The target is the TFIIS N-terminal domain of human Elongin-A.

Target sequence: ESALQVVEKLQARLAANPDPKKLLKYLKKLSTLPITVDILAETGVGKTVNSLRKHEHVGSFARDLVAQWKKLVPVE

Starting antibody Fv: VH: EVQLVESGAEVKKPGSSVKVSCKASGYTFTRGKMHWVRQAPGQGLEWMGGIGLRSGVAYYAQKFQGRVTITADESTSTAYMELSSLRSEDTAVYYCARRPNIFQGAKYVWGQGTTVTVSS VL: QSALTQPASVSGSLGQSVTISCTGTSSDVGGYNDVSWYQQHPGKAPNLMIYENKRASGVSNRFSGSKSGNTASLTISGLQAEDEADYYCSSDVYGIYLVFGGGTKLTVL

Predicted complex (target, then binder):
Amino acid sequence: ESALQVVEKLQARLAANPDPKKLLKYLKKLSTLPITVDILAETGVGKTVNSLRKHEHVGSFARDLVAQWKKLVPVE
Amino acid sequence: EVQLVESGAEVKKPGSSVKVSCKASGYTFTRGKMHWVRQAPGQGLEWMGGIGLRSGVAYYAQKFQGRVTITADESTSTAYMELSSLRSEDTAVYYCARRPNIFQGAKYVWGQGTTVTVSS
Amino acid sequence: QSALTQPASVSGSLGQSVTISCTGTSSDVGGYNDVSWYQQHPGKAPNLMIYENKRASGVSNRFSGSKSGNTASLTISGLQAEDEADYYCSSDVYGIYLVFGGGTKLTVL
């Protein structure tokens, strides 16, 4: 199973708005994957994770993950 | 320039299935997501589902879960939507719509639409 | 998934301006999700007019989009007869699925 496939499956699971334990589980799995700028551009998973930025239980993890992924995006 | 060309109109009987194709031209098929949207006569636009074109990962609106299958064939630059157990309420124009690279914004390109008529 | 709320119809006179609203929630329109506007003439596919408050290629500068809170707006200035059409807003939610408004019929008087 390719990294791209795993990312898109996790994206869909996050978007289904599962309970906080599952949200955190999926975010942690995402954090271990070899995320590239091409994967971010193709999937939009950054938008998916950023939608959780104010979540009571996973918001800080989501913000940190988005911050890490922003370092991959080309400036200028 | 990007174009999506859908298969021709179909007339189907209740209980049968229809498979609509959407062929991309003028760009690399392997980027972005393809969505399927339908519009019944006199009605609004209704999202059915979509697929990551490179990954083949499909996702569906809950209303259509179990009846719709969305696939993609990278080698022919073609996406497919198959709707089973057709009812008269499935009479609609079926559109494919492609989302390009997320960093370039939501510049969706639409196919011309495929009319599917379900009648006994 | 919930439809976004649009007025069923709006009207305006030639040369005037009209604004069409699209109201959703903090999880669709009000979030970081992209909001788009489509124009649809009878018998034709939807035509992208505005995405992320930007005009699509070839679209007149009479069309503009904006978003505030959970409401997006399409403003059409200098109304012309050919602007008479159905208009749909949409939100690309979570980077994965689309939500559409119910559509607004614009009548040019």

All structures and binding effects described here come from computation, not measurement.

The first design changes H:Arg99 to Thr and H:Phe103 to Pro (H: and L: mark the sequentially numbered heavy and light chains; target residues have no prefix). The arginine only grazes Glu42 through Gly44, while the phenylalanine rests on Leu40, Ala41 and Val73. With both substitutions, the complex is predicted to be more stable, and this design becomes the incumbent. Neither new residue keeps a steady contact, but the binder shifts, gaining hydrogen bonds from H:Thr30 to Glu42 and from the H:Pro100 backbone to Lys47. The benefit may come from this repositioning.

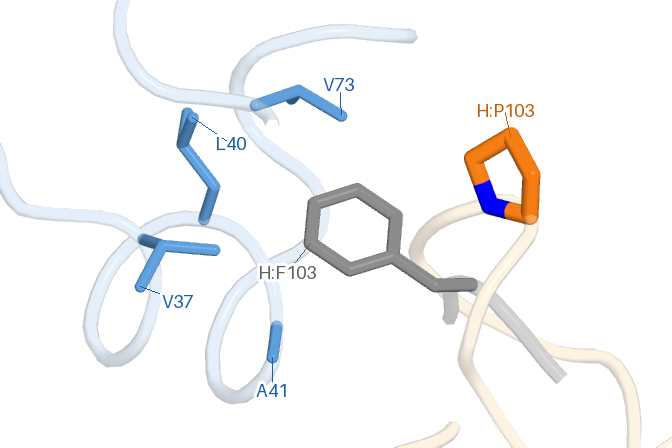
H:Phe103 to Pro beside Leu40, Ala41 and Val73, with the old side chain gray, the new orange and target residues blue. Throughout, dashed lines are the polar contacts of just the one model drawn; the text follows the consensus of the predictions, so the two can differ.

Next come H:Arg31 to Asn and L:Tyr94 to Met. The arginine forms salt bridges with Asp38 and Glu42, and the tyrosine lies against Ala15, Thr48, Ser51 and Leu52. If these substitutions are made, the binder is expected to bind far worse. Methionine keeps much of the packing, but asparagine loses the salt bridges. Either the missing charge or the missing ring could be responsible.

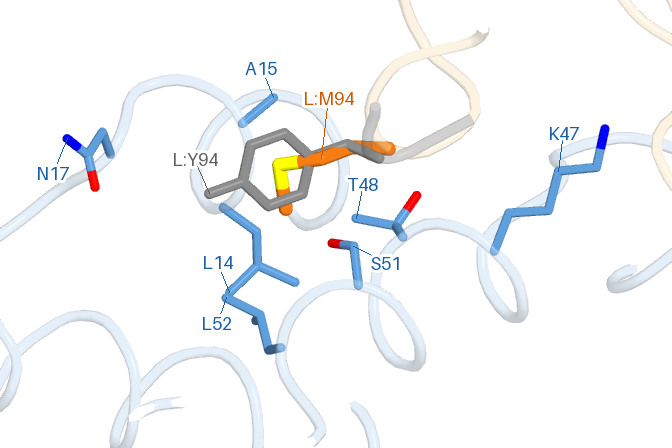
L:Tyr94 to Met near Ala15, Thr48 and Leu52.

Another design combines H:Thr99 to Arg, H:Asn101 to Ser, H:Ile102 to Tyr and H:Gln104 to Arg. The asparagine hydrogen-bonds to the backbone of Ala41 and Glu42, the isoleucine contacts Leu40 and Ala41, and the others touch little. Here the prediction is weaker binding. The tyrosine reaches Glu76 in a shifted pose, but serine loses the backbone bonds, and H:Arg99 sits near Lys47, where like charges probably repel.

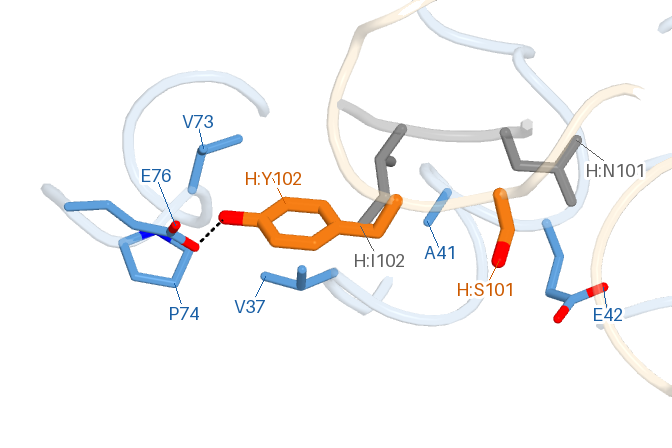
H:Asn101 to Ser and H:Ile102 to Tyr near Ala41 and Glu76, with the old binder overlaid on the new pose.

Consider H:Pro100 to Asp with L:Tyr94 to Glu. The proline's backbone bonds to Lys47, and the tyrosine covers the patch around Ala15 and Leu52. Evaluated computationally, the pair hurts binding badly. The Lys47 bond disappears, and glutamate leaves Ala15 and Leu52, whose nonpolar surface likely suits a carboxylate poorly.

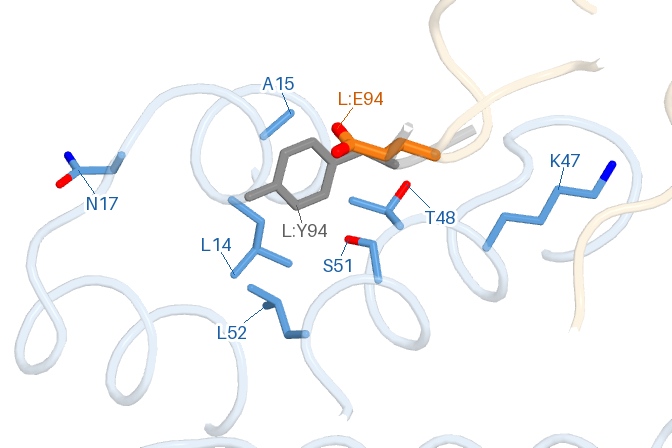
L:Tyr94 to Glu near Ala15, Thr48 and Ser51.

H:Tyr59 to Ile alters a residue that merely brushes Ala12. Assuming the binder acquires it, the modelled complex is less stable. Isoleucine brushes Ala12 too, so local contacts do not explain the result, although H:Thr30 and H:Arg31 lose their bonds to Glu42.

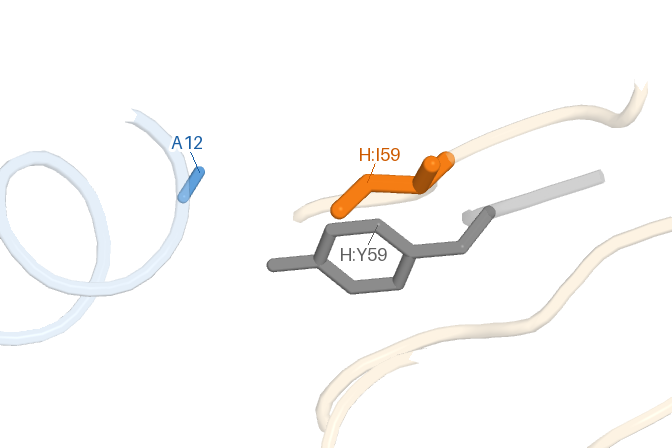
H:Tyr59 to Ile beside Ala12.

The next design makes H:Arg54 to Asn, H:Gln104 to Trp, L:Ile96 to Asn and L:Tyr97 to Ile. In that order, the old residues pair with Glu42, graze Val73, lean on Gln11 and contact Ala15. With these made, predicted binding is far worse. No reliable pose emerges, so the cause cannot be traced.

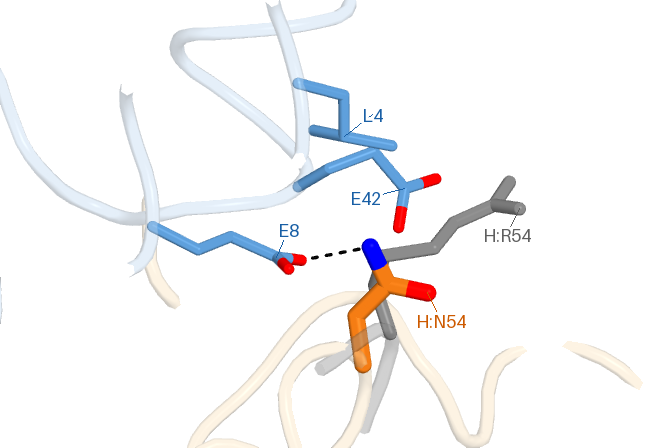
H:Arg54 to Asn near Leu4, Glu8 and Glu42.

Now take H:Pro100 to Ala with L:Gly95 to Glu. The proline bonds through its backbone to Lys47, which the glycine just reaches. The computed verdict is much weaker binding. Glutamate settles against Gly44 and Lys47, while alanine loses the backbone bond. Proline's rigidity may matter, or the glycine's site may lack room for a side chain.

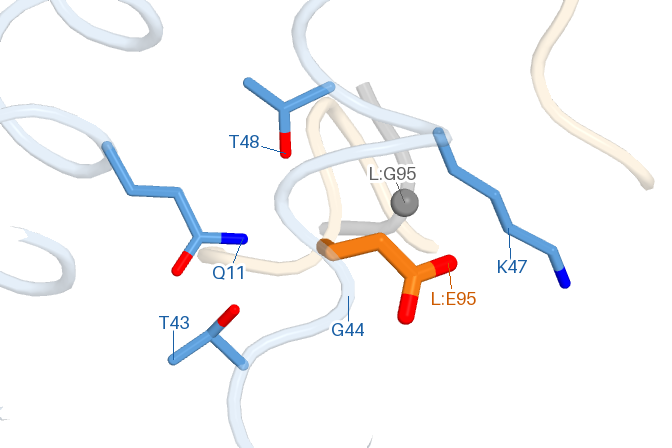
L:Gly95 to Glu near Gly44 and Lys47.

H:Pro103 to Leu, alone, replaces a residue with no lasting target contact. In the calculation, it greatly harms binding. The binder can no longer be placed with confidence, which suggests that this version of the loop depends on proline for its shape.

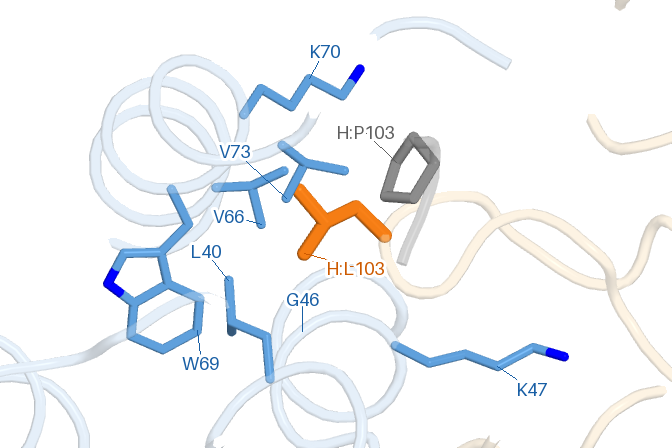
H:Pro103 to Leu near Leu40, Trp69 and Val73, with the old binder overlaid on the new pose.

H:Asn101 to Thr comes paired with L:Tyr94 to Phe. The asparagine holds the backbone of Ala41 and Glu42, and the tyrosine's contacts include Ser51 and Leu52. Given both substitutions, the complex is expected to be far less stable. Threonine makes only glancing contact, and phenylalanine misses Leu52. Either loss could matter, modest as the chemical changes look.

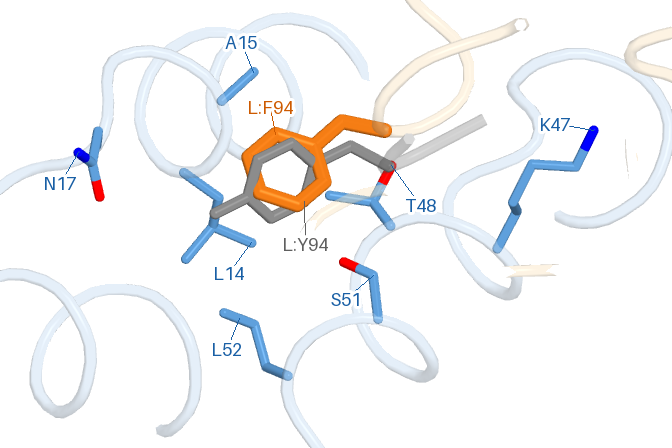
L:Tyr94 to Phe near Ala15, Ser51 and Leu52.

A heavy-chain design brings H:Thr30 to Arg, H:Arg54 to Asn, H:Ser55 to Tyr and H:Pro100 to Gln. The threonine and arginine engage Glu42, the serine Glu8 and the proline Lys47. If all are replaced, the binder is predicted to bind worse. It adopts a different pose, with H:Arg30 pairing with Asp38 and H:Tyr55 lying on Leu4 and Ile39. These contacts apparently do not repay those surrendered.

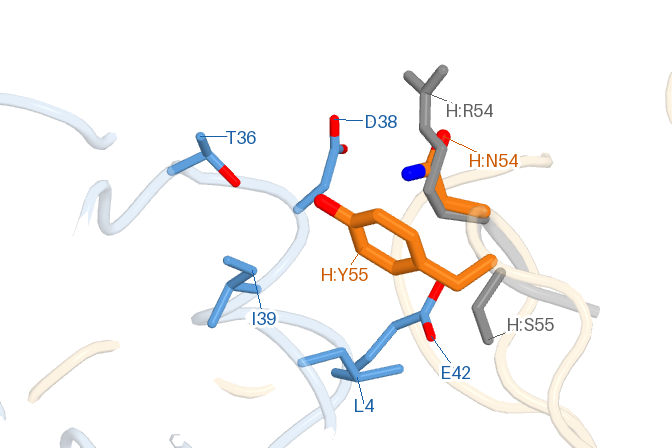
H:Ser55 to Tyr and H:Arg54 to Asn near Leu4, Asp38 and Glu42, with the old binder overlaid on the new pose.

Next are H:Asn101 to Ser, H:Ile102 to Tyr, H:Pro103 to Leu and L:Asn33 to Asp. H:Asn101 and H:Ile102 both contact Ala41, the proline has no steady partner, and L:Asn33 hydrogen-bonds to Ser51. The prediction for this variant is stronger binding, and it becomes the incumbent. H:Tyr102 bonds backbone to backbone with Ala41, H:Leu103 covers Leu40, Ala41 and Val73, and L:Asp33 forms a salt bridge with Arg53. Leucine fared very poorly alone, so its effect seems to depend on the accompanying substitutions.

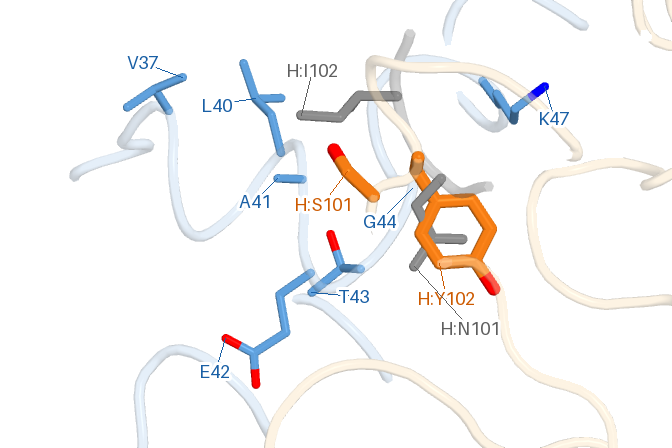
H:Ile102 to Tyr and H:Asn101 to Ser near Ala41, Gly44 and Lys47.

L:Asp33 to Gln changes only that partner of Arg53. When modelled, it hurts binding. Neutral glutamine loses the salt bridge and only skims Ser51, which argues for a negative charge here.

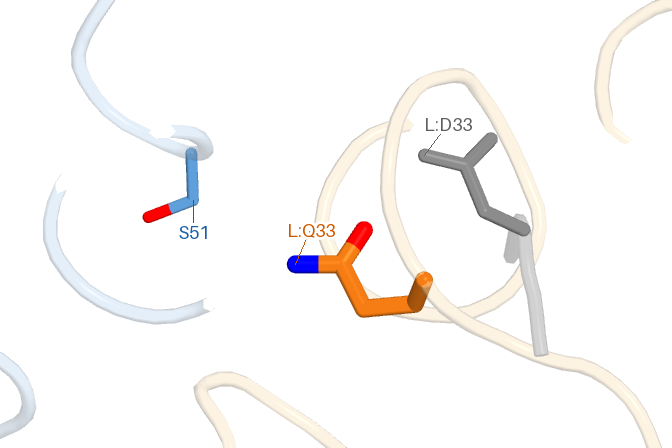
L:Asp33 to Gln beside Ser51, with the old binder overlaid on the new pose.

H:Tyr102 to Ile and H:Leu103 to Phe replace the residues covering Leu40 through Gly44 and Val73. With both in place, the computed complex is about as stable as before, and the incumbent stays. The pose shifts so that isoleucine takes over Leu40, Ala41 and Val73, while phenylalanine reaches Val66 and Trp69. One hydrophobic arrangement appears to stand in for another.

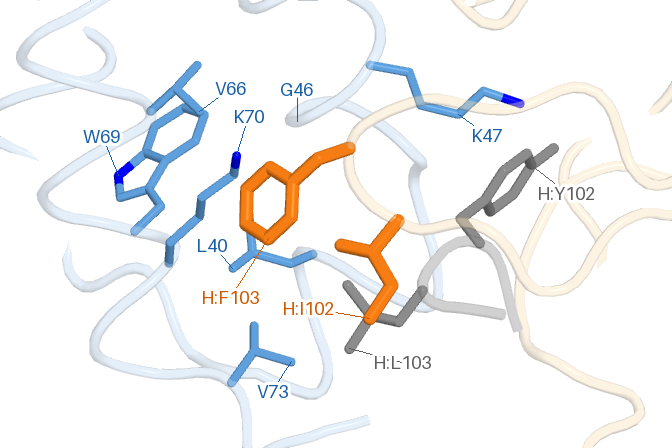
H:Tyr102 to Ile and H:Leu103 to Phe near Leu40, Trp69 and Val73.

Another design joins H:Tyr102 to Gln, H:Leu103 to Phe, L:Asp33 to Asn and L:Ile96 to Val. The old heavy-chain residues sit around Ala41, the aspartate pairs with Arg53, and the isoleucine touches Gln11. If these are made, expected binding is weaker. Glutamine keeps the Ala41 backbone bond, phenylalanine keeps the hydrophobic patch, and valine adds Ala15. Asparagine trades the salt bridge for a hydrogen bond to Ser51, a plausible cause, though not isolated here.

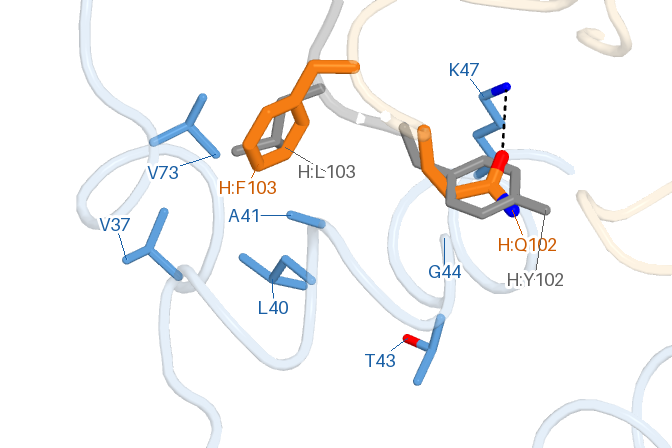
H:Tyr102 to Gln and H:Leu103 to Phe near Leu40, Ala41 and Lys47.

L:Ile96 to Val, by itself, shortens the side chain resting on Gln11. Here the prediction is better binding, and the substitution is kept. Valine contacts both Gln11 and Ala15, and the L:Gly95 backbone gains a hydrogen bond to Gln11. The smaller residue probably lets the loop sit closer.

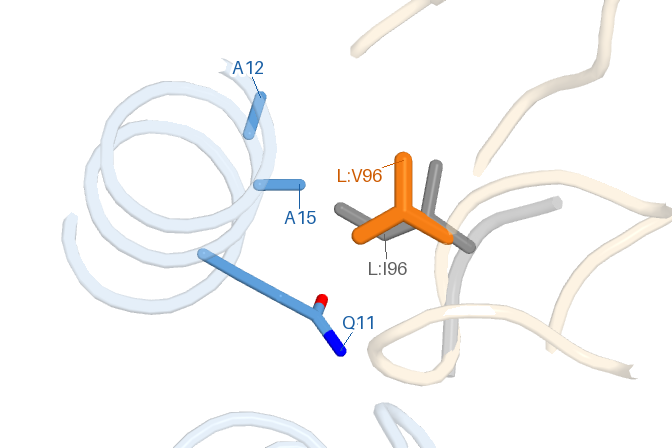
L:Ile96 to Val near Gln11, Ala12 and Ala15.

This design is the best overall and is predicted to bind far better than the start. It carries H:Thr99, H:Ser101, H:Tyr102, H:Leu103, L:Asp33 and L:Val96.

Final sequence: VH: EVQLVESGAEVKKPGSSVKVSCKASGYTFTRGKMHWVRQAPGQGLEWMGGIGLRSGVAYYAQKFQGRVTITADESTSTAYMELSSLRSEDTAVYYCARTPSYLQGAKYVWGQGTTVTVSS VL: QSALTQPASVSGSLGQSVTISCTGTSSDVGGYDDVSWYQQHPGKAPNLMIYENKRASGVSNRFSGSKSGNTASLTISGLQAEDEADYYCSSDVYGVYLVFGGGTKLTVL

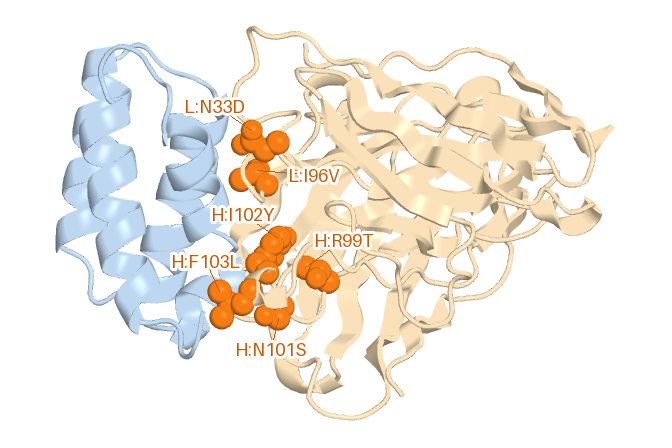
The final complex, with the target pale blue, the binder pale orange and side chains that differ from the start as orange spheres.

The predictions favor complementary charges: H:Arg31 and H:Arg54 facing Asp38 and Glu42, and L:Asp33 and L:Asp34 facing Arg53 and Lys47. Of these, only L:Asp33 is tested alone. They also favor bulky hydrophobic residues at H:102 and H:103 around Leu40 and Ala41, valine at L:96 against Gln11 and Ala15, and tyrosine at H:59. Every design replacing L:Tyr94 or H:Pro100 fares worse, although always alongside other substitutions, so both are best retained. The predictions discourage neutralizing L:Asp33, putting a positive charge at H:99 near Lys47 (a more tentative lesson), and changing H:103 without regard to its neighbors.